A minibinder interface on a TfoX domain-containing protein

A phenylalanine carried on a loop marks the site considered here, on a TfoX domain-containing protein from Xanthomonadales. In the starting model, side chains from several strands of an 83-residue minibinder gather around its ring. All structures and binding effects described below are inferred by computation, and none is an experimental observation.

Target sequence: MLWQPAVRRSTMATGRDFVDHVIEQSGLAARLSARSMFGEYALYLDETLVGYCADNSLYAKYVPQTAAVLEGLPRQPLYPGSKPHALLDELLDEPQRLRELLLALHARLPPPVPRAASRGQRGARGPRR

Starting binder sequence: SNVDFDELFAQVPGVLVFALEEGKNLQIWEIKNAKGEIYFAMYLQERPDILYLQLPSGTVKEIRIGNKQEQRDAVELMKVIMR

The predicted pose of the binder on its target:
Amino acid sequence: MLWQPAVRRSTMATGRDFVDHVIEQSGLAARLSARSMFGEYALYLDETLVGYCADNSLYAKYVPQTAAVLEGLPRQPLYPGSKPHALLDELLDEPQRLRELLLALHARLPPPVPRAASRGQRGARGPRR
Amino acid sequence: SNVDFDELFAQVPGVLVFALEEGKNLQIWEIKNAKGEIYFAMYLQERPDILYLQLPSGTVKEIRIGNKQEQRDAVELMKVIMR
Repeated sequence: MLWQPAVRRSTMATGRDFVDHVIEQSGLAARLSARSMFGEYALYLDETLVGYCADNSLYAKYVPQTAAVLEGLPRQPLYPGSKPHALLDELLDEPQRLRELLLALHARLPPPVPRAASRGQRGARGPRR
Repeated sequence: SNVDFDELFAQVPGVLVFALEEGKNLQIWEIKNAKGEIYFAMYLQERPDILYLQLPSGTVKEIRIGNKQEQRDAVELMKVIMR
């Protein structure tokens, strides 16, 4: 068993300095944290996984709940044949947009808490994936 | 050598499965145990007989999954590791 992080770092690693830069630019340092993930990083806003850093770039995965929030951003697969993800790197120079995007992702990713303030019916159409 | 990861991870209690895919070549799961501790699992097509498990400490273990017996053993090992 010879898996070595250093071998992976030459091709698929993210530096902690890049992660620190993302957190700084977000303006959310009290709430945004990173966990190591095989030489890359998973990003959590509070306890919600909102994105990840891979190969020193910032990404968000497309899911039905967040696709509209990610509209207009470049789509880039990490590897040929992989599903495309939203590439967020341009937002690193636009801190207000980055913060607003991460908060919008956070608001949509946890399942909504059911509330009595509904329009009646309904309604329980199965959520879309 | 084909592994049914849905079946494999269903046998690990307290697992919350998240997939991060890079096509057929890379799959990553987030696995949260009953205590809320976060593990990541990774599968690489180039190493089809190995499942990588990253512990909350950051330590990475290589777990053999190359045949049905090894897959059964992997499930029991992960139960012990993840409590």

That phenylalanine is the target's Phe38. Each variant is built from and compared with the incumbent, meaning the best design so far, and its mutations are carried forward only if it takes the incumbent's place.

The E21K/L44I variant alters binder Glu21, which forms a salt bridge with target Lys83, and Leu44, which has no stable partner on the target. It is predicted to be the weaker binder, so the starting design stays. In a shifted pose, Lys21 finds no lasting contact and Ile44 only grazes target Val7. Reversing a charge that complemented a lysine is a plausible cause.

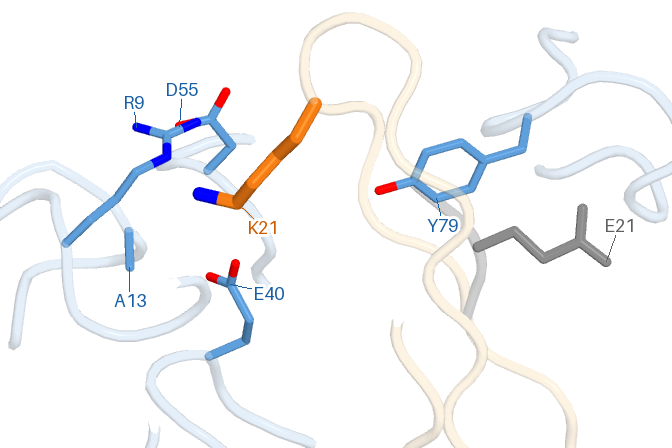
E21K with target Arg9, Glu40, Asp55 and Tyr79, the old binder overlaid on the new pose; close-ups show the old side chain gray, the new orange and target residues blue. In every panel, a dashed line is a polar contact in that particular model; the text follows the consensus of the predictions, so the two can differ.

I28L/E46S changes binder Ile28, which rests against target Met37 and Phe38, and the unengaged loop residue Glu46. In this variant, modelled binding is stronger, and it becomes the incumbent. Leu28 keeps the same partners and Ser46 adds none, but the binder resettles so that its Glu21 hydrogen-bonds to target His85 and its Glu22 pairs with target Lys83. Leucine's different branching may permit this adjustment, although neither mutation is tested alone.

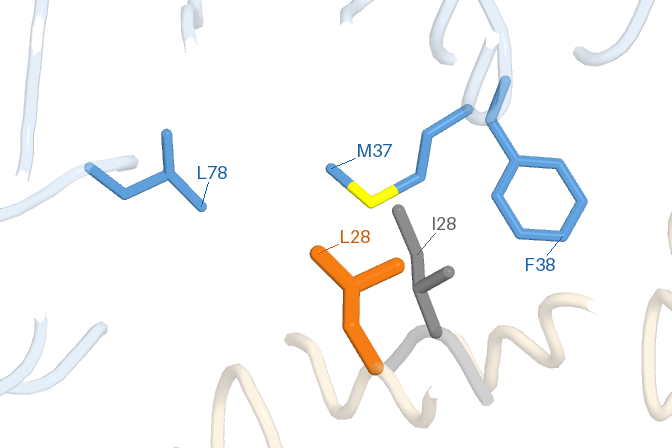
I28L beside target Met37, Phe38 and Leu78.

F18L/L28Y replaces binder Phe18, which touches target Leu49 and Arg129, and Leu28, over target Met37 and Phe38. The predicted advantage lies heavily with the incumbent. Leu18 disengages, Tyr28 retains only Met37, and binder Gln54 loses its hydrogen bond to the backbone of target Ser36. The binder may miss a ring at position 18, have too little room for one at 28, or both.

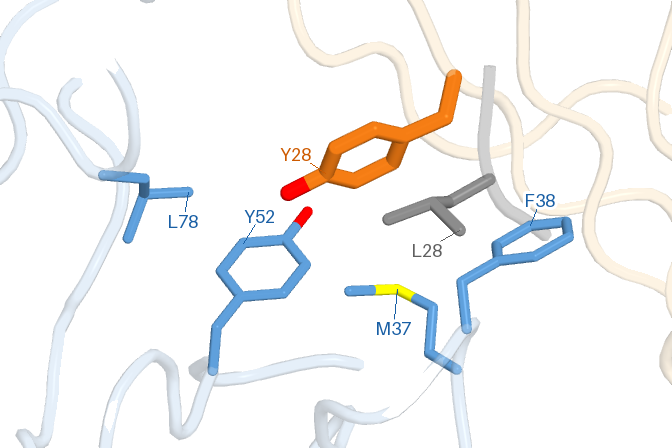
L28Y among target Met37, Phe38, Tyr52 and Leu78.

D6L/E7I substitutes hydrophobic residues for two acids in the binder's first helix, neither in steady contact with the target. The pair is computed to disfavor binding. Leu6 reaches target Arg115, but the binder moves and gives up hydrogen bonds to target Lys61 and His85. The contacts gained around Arg115 apparently do not repay those losses.

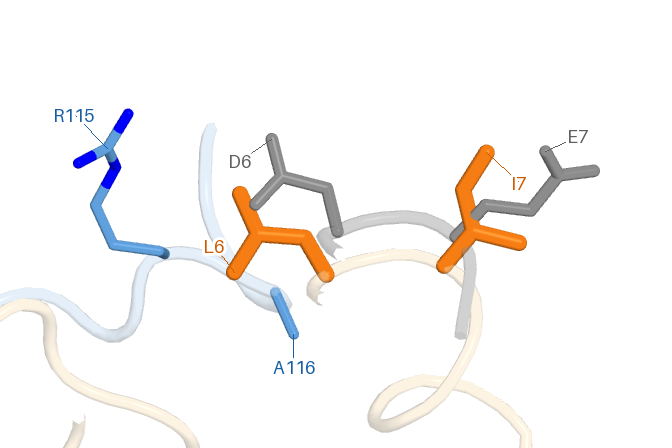
D6L/E7I near target Arg115 and Ala116, with the old binder superposed on the new pose.

The F18Y/Q45A variant adds a hydroxyl to binder Phe18, the neighbor of target Leu49 and Arg129, and shortens the noncontacting Gln45. It is the stronger binder by prediction, and both mutations are kept. Tyr18 now lies along target Pro112, Val113 and Pro114, while binder Val17 forms a main-chain hydrogen bond with the backbone of target Arg115. Aromatic rings stack well against prolines, so the gain may come from seating the first strand along this loop, though a contribution from Q45A cannot be excluded.

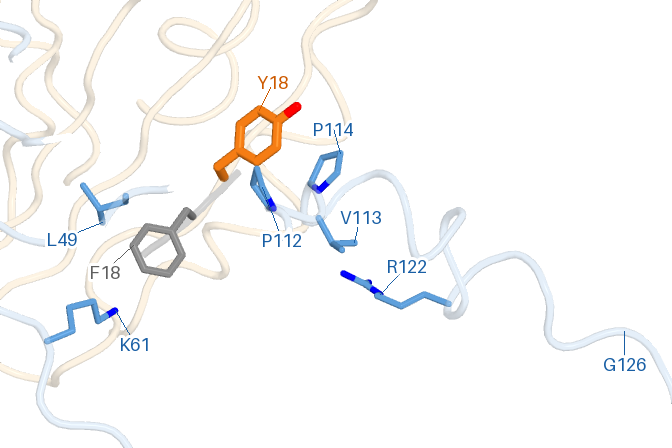
F18Y with target Leu49, Lys61, Pro112, Val113 and Pro114.

E7D/V17I shortens binder Glu7, which lacks a regular partner, and enlarges Val17, whose backbone bonds to target Arg115. Here the predicted association is weaker than in the incumbent. Asp7 just brushes target Arg119, and Ile17 touches Arg115 without the backbone bond, while binder Tyr18 leaves target Val113 and Pro114. The strand appears to have slipped out of alignment with the loop.

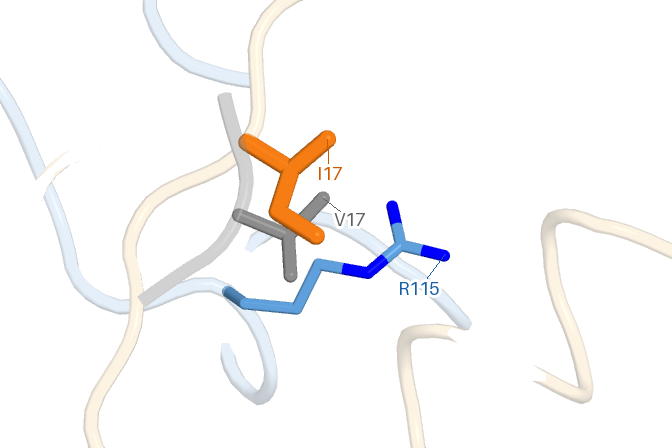
V17I next to target Arg115.

R72E/L77R changes Arg72 and Leu77 in the binder's second helix, both outside the interface. The computed comparison favors the incumbent. The new residues do not engage the target either, yet the pose changes and binder Leu20 and Glu21 lose hydrogen bonds to target Tyr52. Direct contacts do not explain this effect.

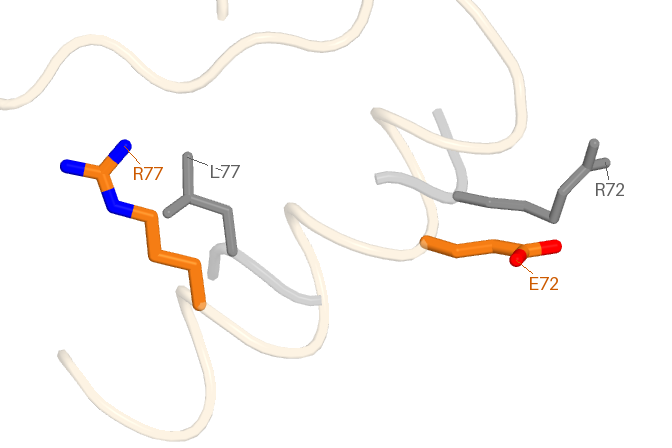
R72E/L77R, with no target residue near enough to draw.

Y18W/L20I alters binder Tyr18, on the target's proline-rich loop, and Leu20, which touches target Leu49 and bonds through its backbone to target Tyr52 and Lys61. Its predicted influence on binding is roughly neutral, and the incumbent stays. Trp18 moves to target Val63, and Ile20 lies against Leu49 and Tyr52. Contacts with target Arg115 disappear as others form with Lys61, Ser82 and Val113, suggesting an exchange between comparable arrangements.

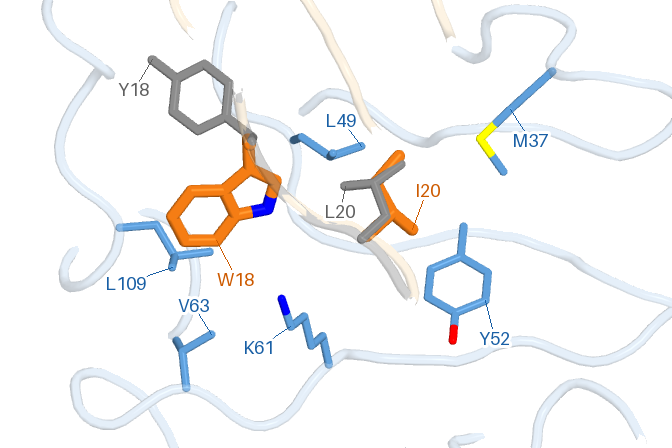
Y18W/L20I with target Leu49, Tyr52, Lys61 and Val63, the old binder placed on the new pose.

The V17W/L26Y variant puts rings in place of binder Val17, backbone-bonded to target Arg115, and Leu26, which meets target Trp3 and Tyr79. It is expected to bind about as well as the incumbent and is not adopted. Trp17 preserves the backbone bond and covers target Arg115 and Ala116, while Tyr26 trades Trp3 for target Ser82. Binder Leu28 and Met42 also lose Trp3, which may cancel the gains.

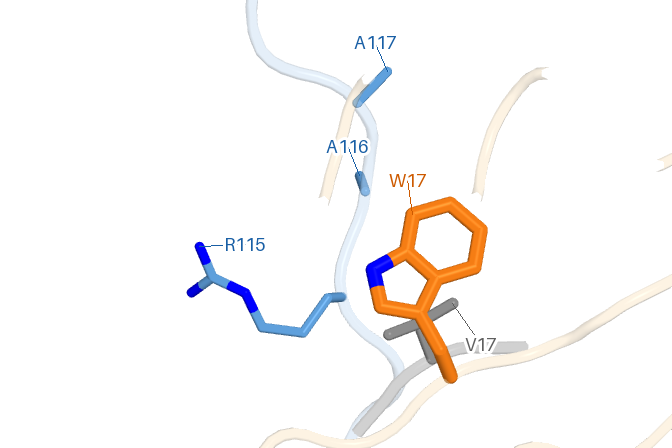
V17W alongside target Arg115, Ala116 and Ala117.

E21H/S46T replaces binder Glu21, which now hydrogen-bonds to target Tyr52 and His85 and pairs with Lys61, and Ser46, which only skims the target. Modelled binding is far weaker than in the incumbent. His21 turns to target Leu78 and Ser82, Thr46 makes no lasting contact, and bonds to target Arg115 are lost. A mostly neutral imidazole probably cannot replace a carboxylate that both accepts hydrogen bonds and balances a lysine.

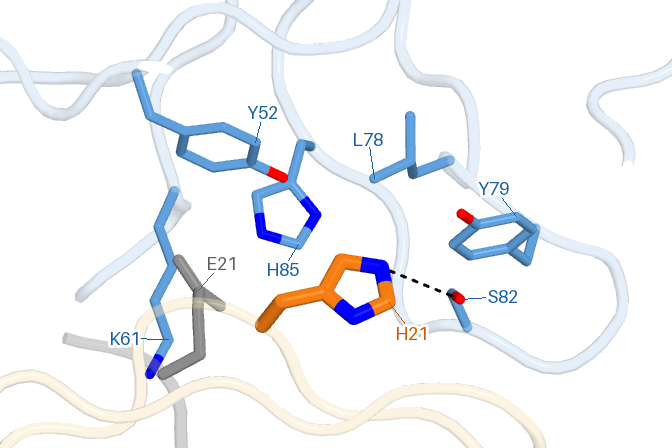
E21H amid target Tyr52, Lys61, Leu78, Ser82 and His85.

L28F/M42I changes binder Leu28 and Met42, which share target Trp3 and Phe38, with Leu28 also reaching Met37. The incumbent has a large predicted advantage. Both replacements keep Phe38 but lose Trp3 as the binder moves. A rigid ring and a beta-branched side chain may fit these aromatic residues poorly, although their separate costs are unknown.

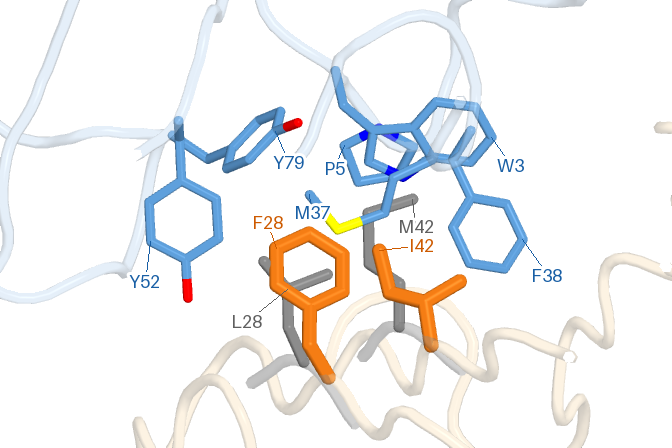
L28F/M42I with target Trp3, Met37, Phe38 and Tyr79.

V12I/R83Q concerns binder Val12 and the terminal Arg83, loop residues with no persistent hold on the target. Together the mutations disfavor predicted binding. Both positions remain unengaged, but binder Leu20 and Glu21 lose their hydrogen bonds to target Tyr52. The local contacts offer no reason for this rearrangement.

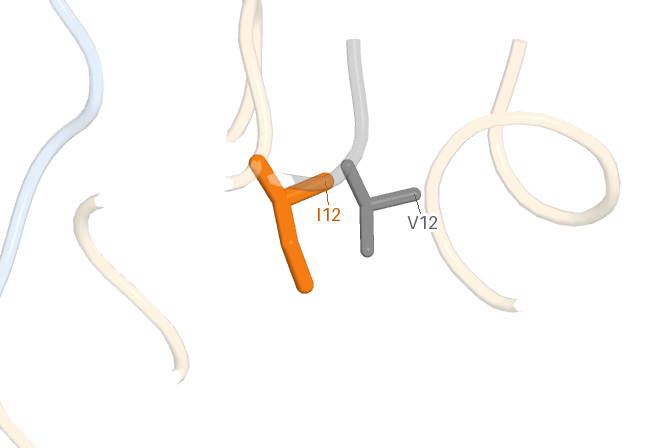
V12I, with no target residue within drawing range.

The L20M/G23D variant alters binder Leu20, whose side chain meets target Leu49, and Gly23, a loop residue without a partner. It is predicted to be the stronger binder and becomes the incumbent. Met20 spans target Leu49 and Met37, keeping the backbone bond to Lys61 though not that to Tyr52, and Asp23 settles against target Ser82. Methionine's flexible reach and the added loop contact could each contribute, seemingly outweighing a new close approach between binder Lys32 and target Arg35, both positive.

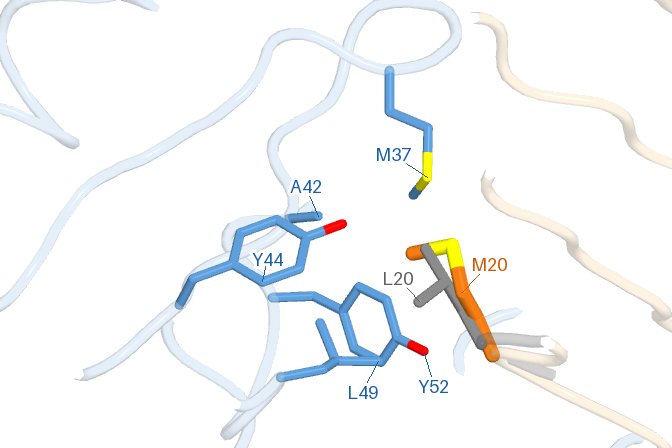
L20M near target Met37, Tyr44, Leu49 and Tyr52.

A19Y/F40G enlarges binder Ala19, beside target Arg115, and removes the side chain of Phe40, which lies across target Arg35, Met37 and Phe38. Computed binding is far weaker than in the incumbent. The variant cannot be placed reliably on the target, so its contacts are unknown. Glycine would be expected to hollow out the hydrophobic patch and loosen the strand, but the bulk of Tyr19 may also matter.

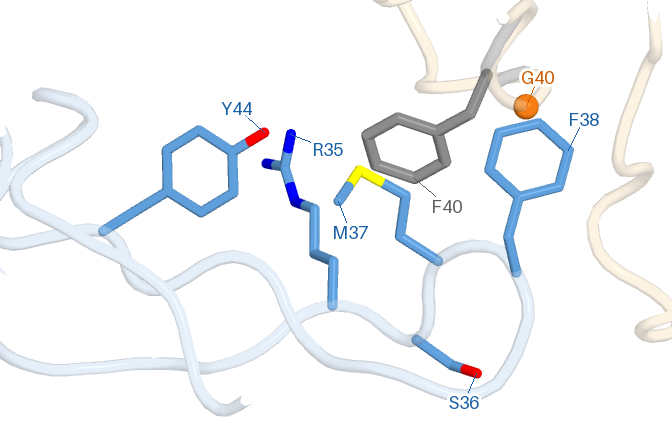
F40G with target Arg35, Met37 and Phe38, the variant superposed on the earlier design's pose.

V17Y/E21Q changes binder Val17, the backbone partner of target Arg115, and Glu21, held by target Tyr52, Lys61 and His85. The predicted advantage goes to the incumbent. Tyr17 retains the backbone bond and Gln21 both hydrogen bonds, but the Lys61 salt bridge is gone and binder Asn25 leaves target Gly81 and Ser82. Since glutamine closely matches glutamate in shape, the result suggests a role for the charge itself, without isolating it.

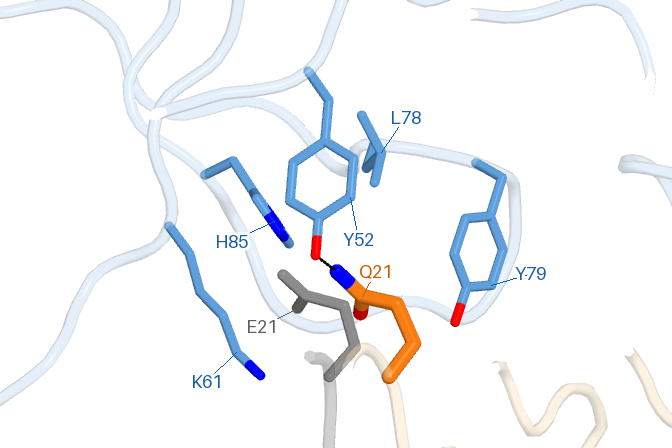
E21Q surrounded by target Tyr52, Lys61, Tyr79 and His85.

L28I/Y52F reverts binder Leu28, in contact with target Trp3, Met37 and Phe38, and removes the hydroxyl from the binder's own Tyr52, beside target Pro5 and Phe38. The modelled effect on binding is about neutral, leaving the incumbent in place. Ile28 keeps only Met37 and Phe52 only Phe38. The lost contacts seem dispensable here, which cautions against crediting leucine alone for the earlier I28L/E46S gain.

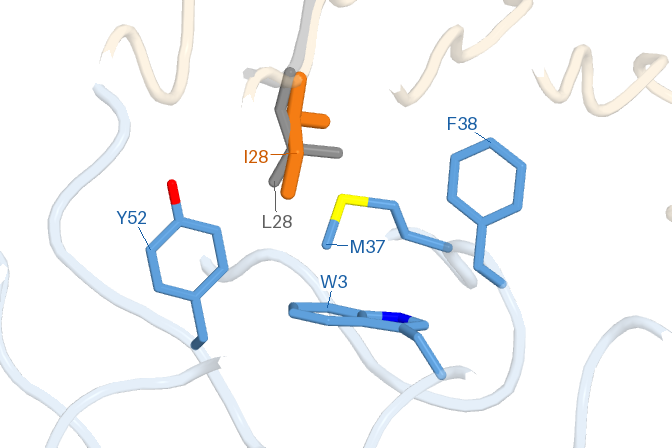
L28I with target Trp3, Met37, Phe38 and Tyr52.

The E22D/M42E variant shortens binder Glu22, now paired with target Arg115, and puts an acid in place of Met42, against target Trp3 and Phe38. It is predicted to be much the weaker binder. Asp22 makes only glancing contact with target Lys83. Glu42 keeps both aromatic neighbors and pairs with target Arg8, but binder Glu21 loses target Lys61. The new salt bridge probably cannot offset those lost, or the cost of taking a carboxylate out of water.

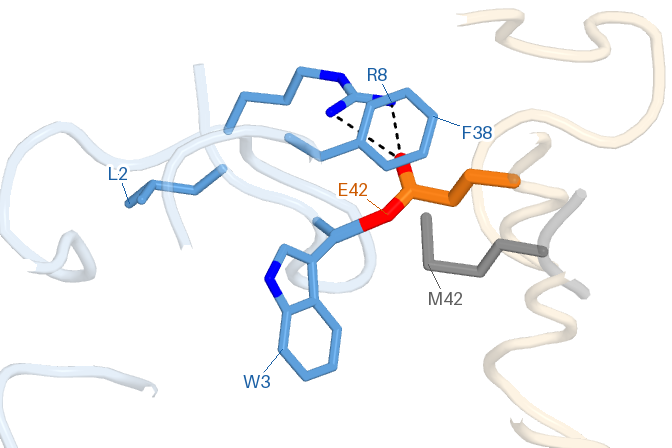
M42E beside target Leu2, Trp3, Arg8 and Phe38.

L26D/M42R introduces charges at binder Leu26, which touches target Trp3, Leu78 and Tyr79, and Met42, next to target Trp3 and Phe38. The expected binding is far weaker than the incumbent's. Asp26 retains only Tyr79 and Arg42 only Phe38, while binder Glu21 separates from target Tyr52 and Lys61. These largely nonpolar surfaces appear ill suited to charge of either sign.

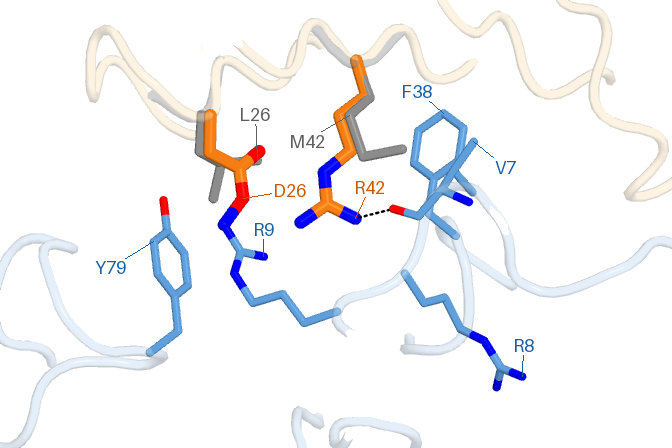
L26D/M42R with target Val7, Arg8, Phe38 and Tyr79, the old binder overlaid on the new pose.

The best design overall is therefore the L20M/G23D variant, which carries F18Y/L20M/G23D/I28L/Q45A/E46S relative to the start. It is predicted to bind far better than the starting design, and its interface is modelled with confidence.

Final binder sequence: SNVDFDELFAQVPGVLVYAMEEDKNLQLWEIKNAKGEIYFAMYLASRPDILYLQLPSGTVKEIRIGNKQEQRDAVELMKVIMR

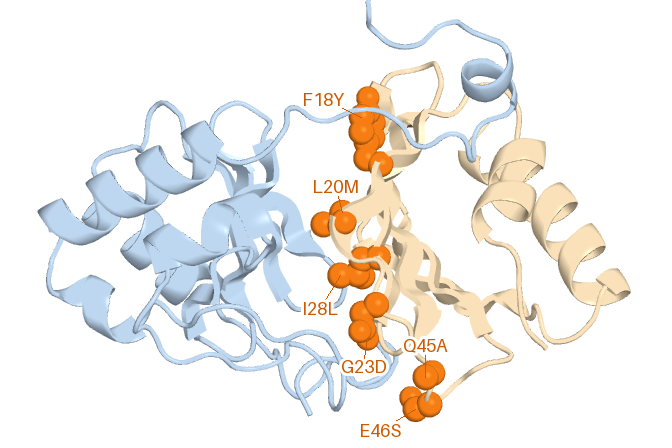
The whole final complex, with the target pale blue, the binder pale orange and side chains that differ from the start as orange spheres.

The predictions favor, first, an uncharged, hydrophobic surface around target Trp3, Met37 and Phe38. The binder supplies it with an aliphatic residue at 28, a ring at 40 and a flexible methionine at 42, bordered by Leu26, Tyr52 and Val60. Binder Gln54 adds hydrogen bonds to the target backbone, and Glu30 engages target Arg35 and Tyr44. Second, they favor a closely fitted first strand, with an aromatic residue at 18, a hydrophobic one at 20 and glutamate at 21. In the best design, binder Tyr18 lies on the target's proline-rich loop, Val17 pairs with the backbone of target Arg115, Met20 bridges target Met37 and Leu49, and Glu21 meets target Tyr52, Lys61 and His85.

Because the mutations come in pairs, each positional preference remains an inference. Within that limit, the predictions argue against rings at binder position 28, charges at 26 or 42, beta branching at 42, removal of Phe40 and replacement of Glu21. They also favor caution outside the interface, where mutations can move the modelled binder without touching the target.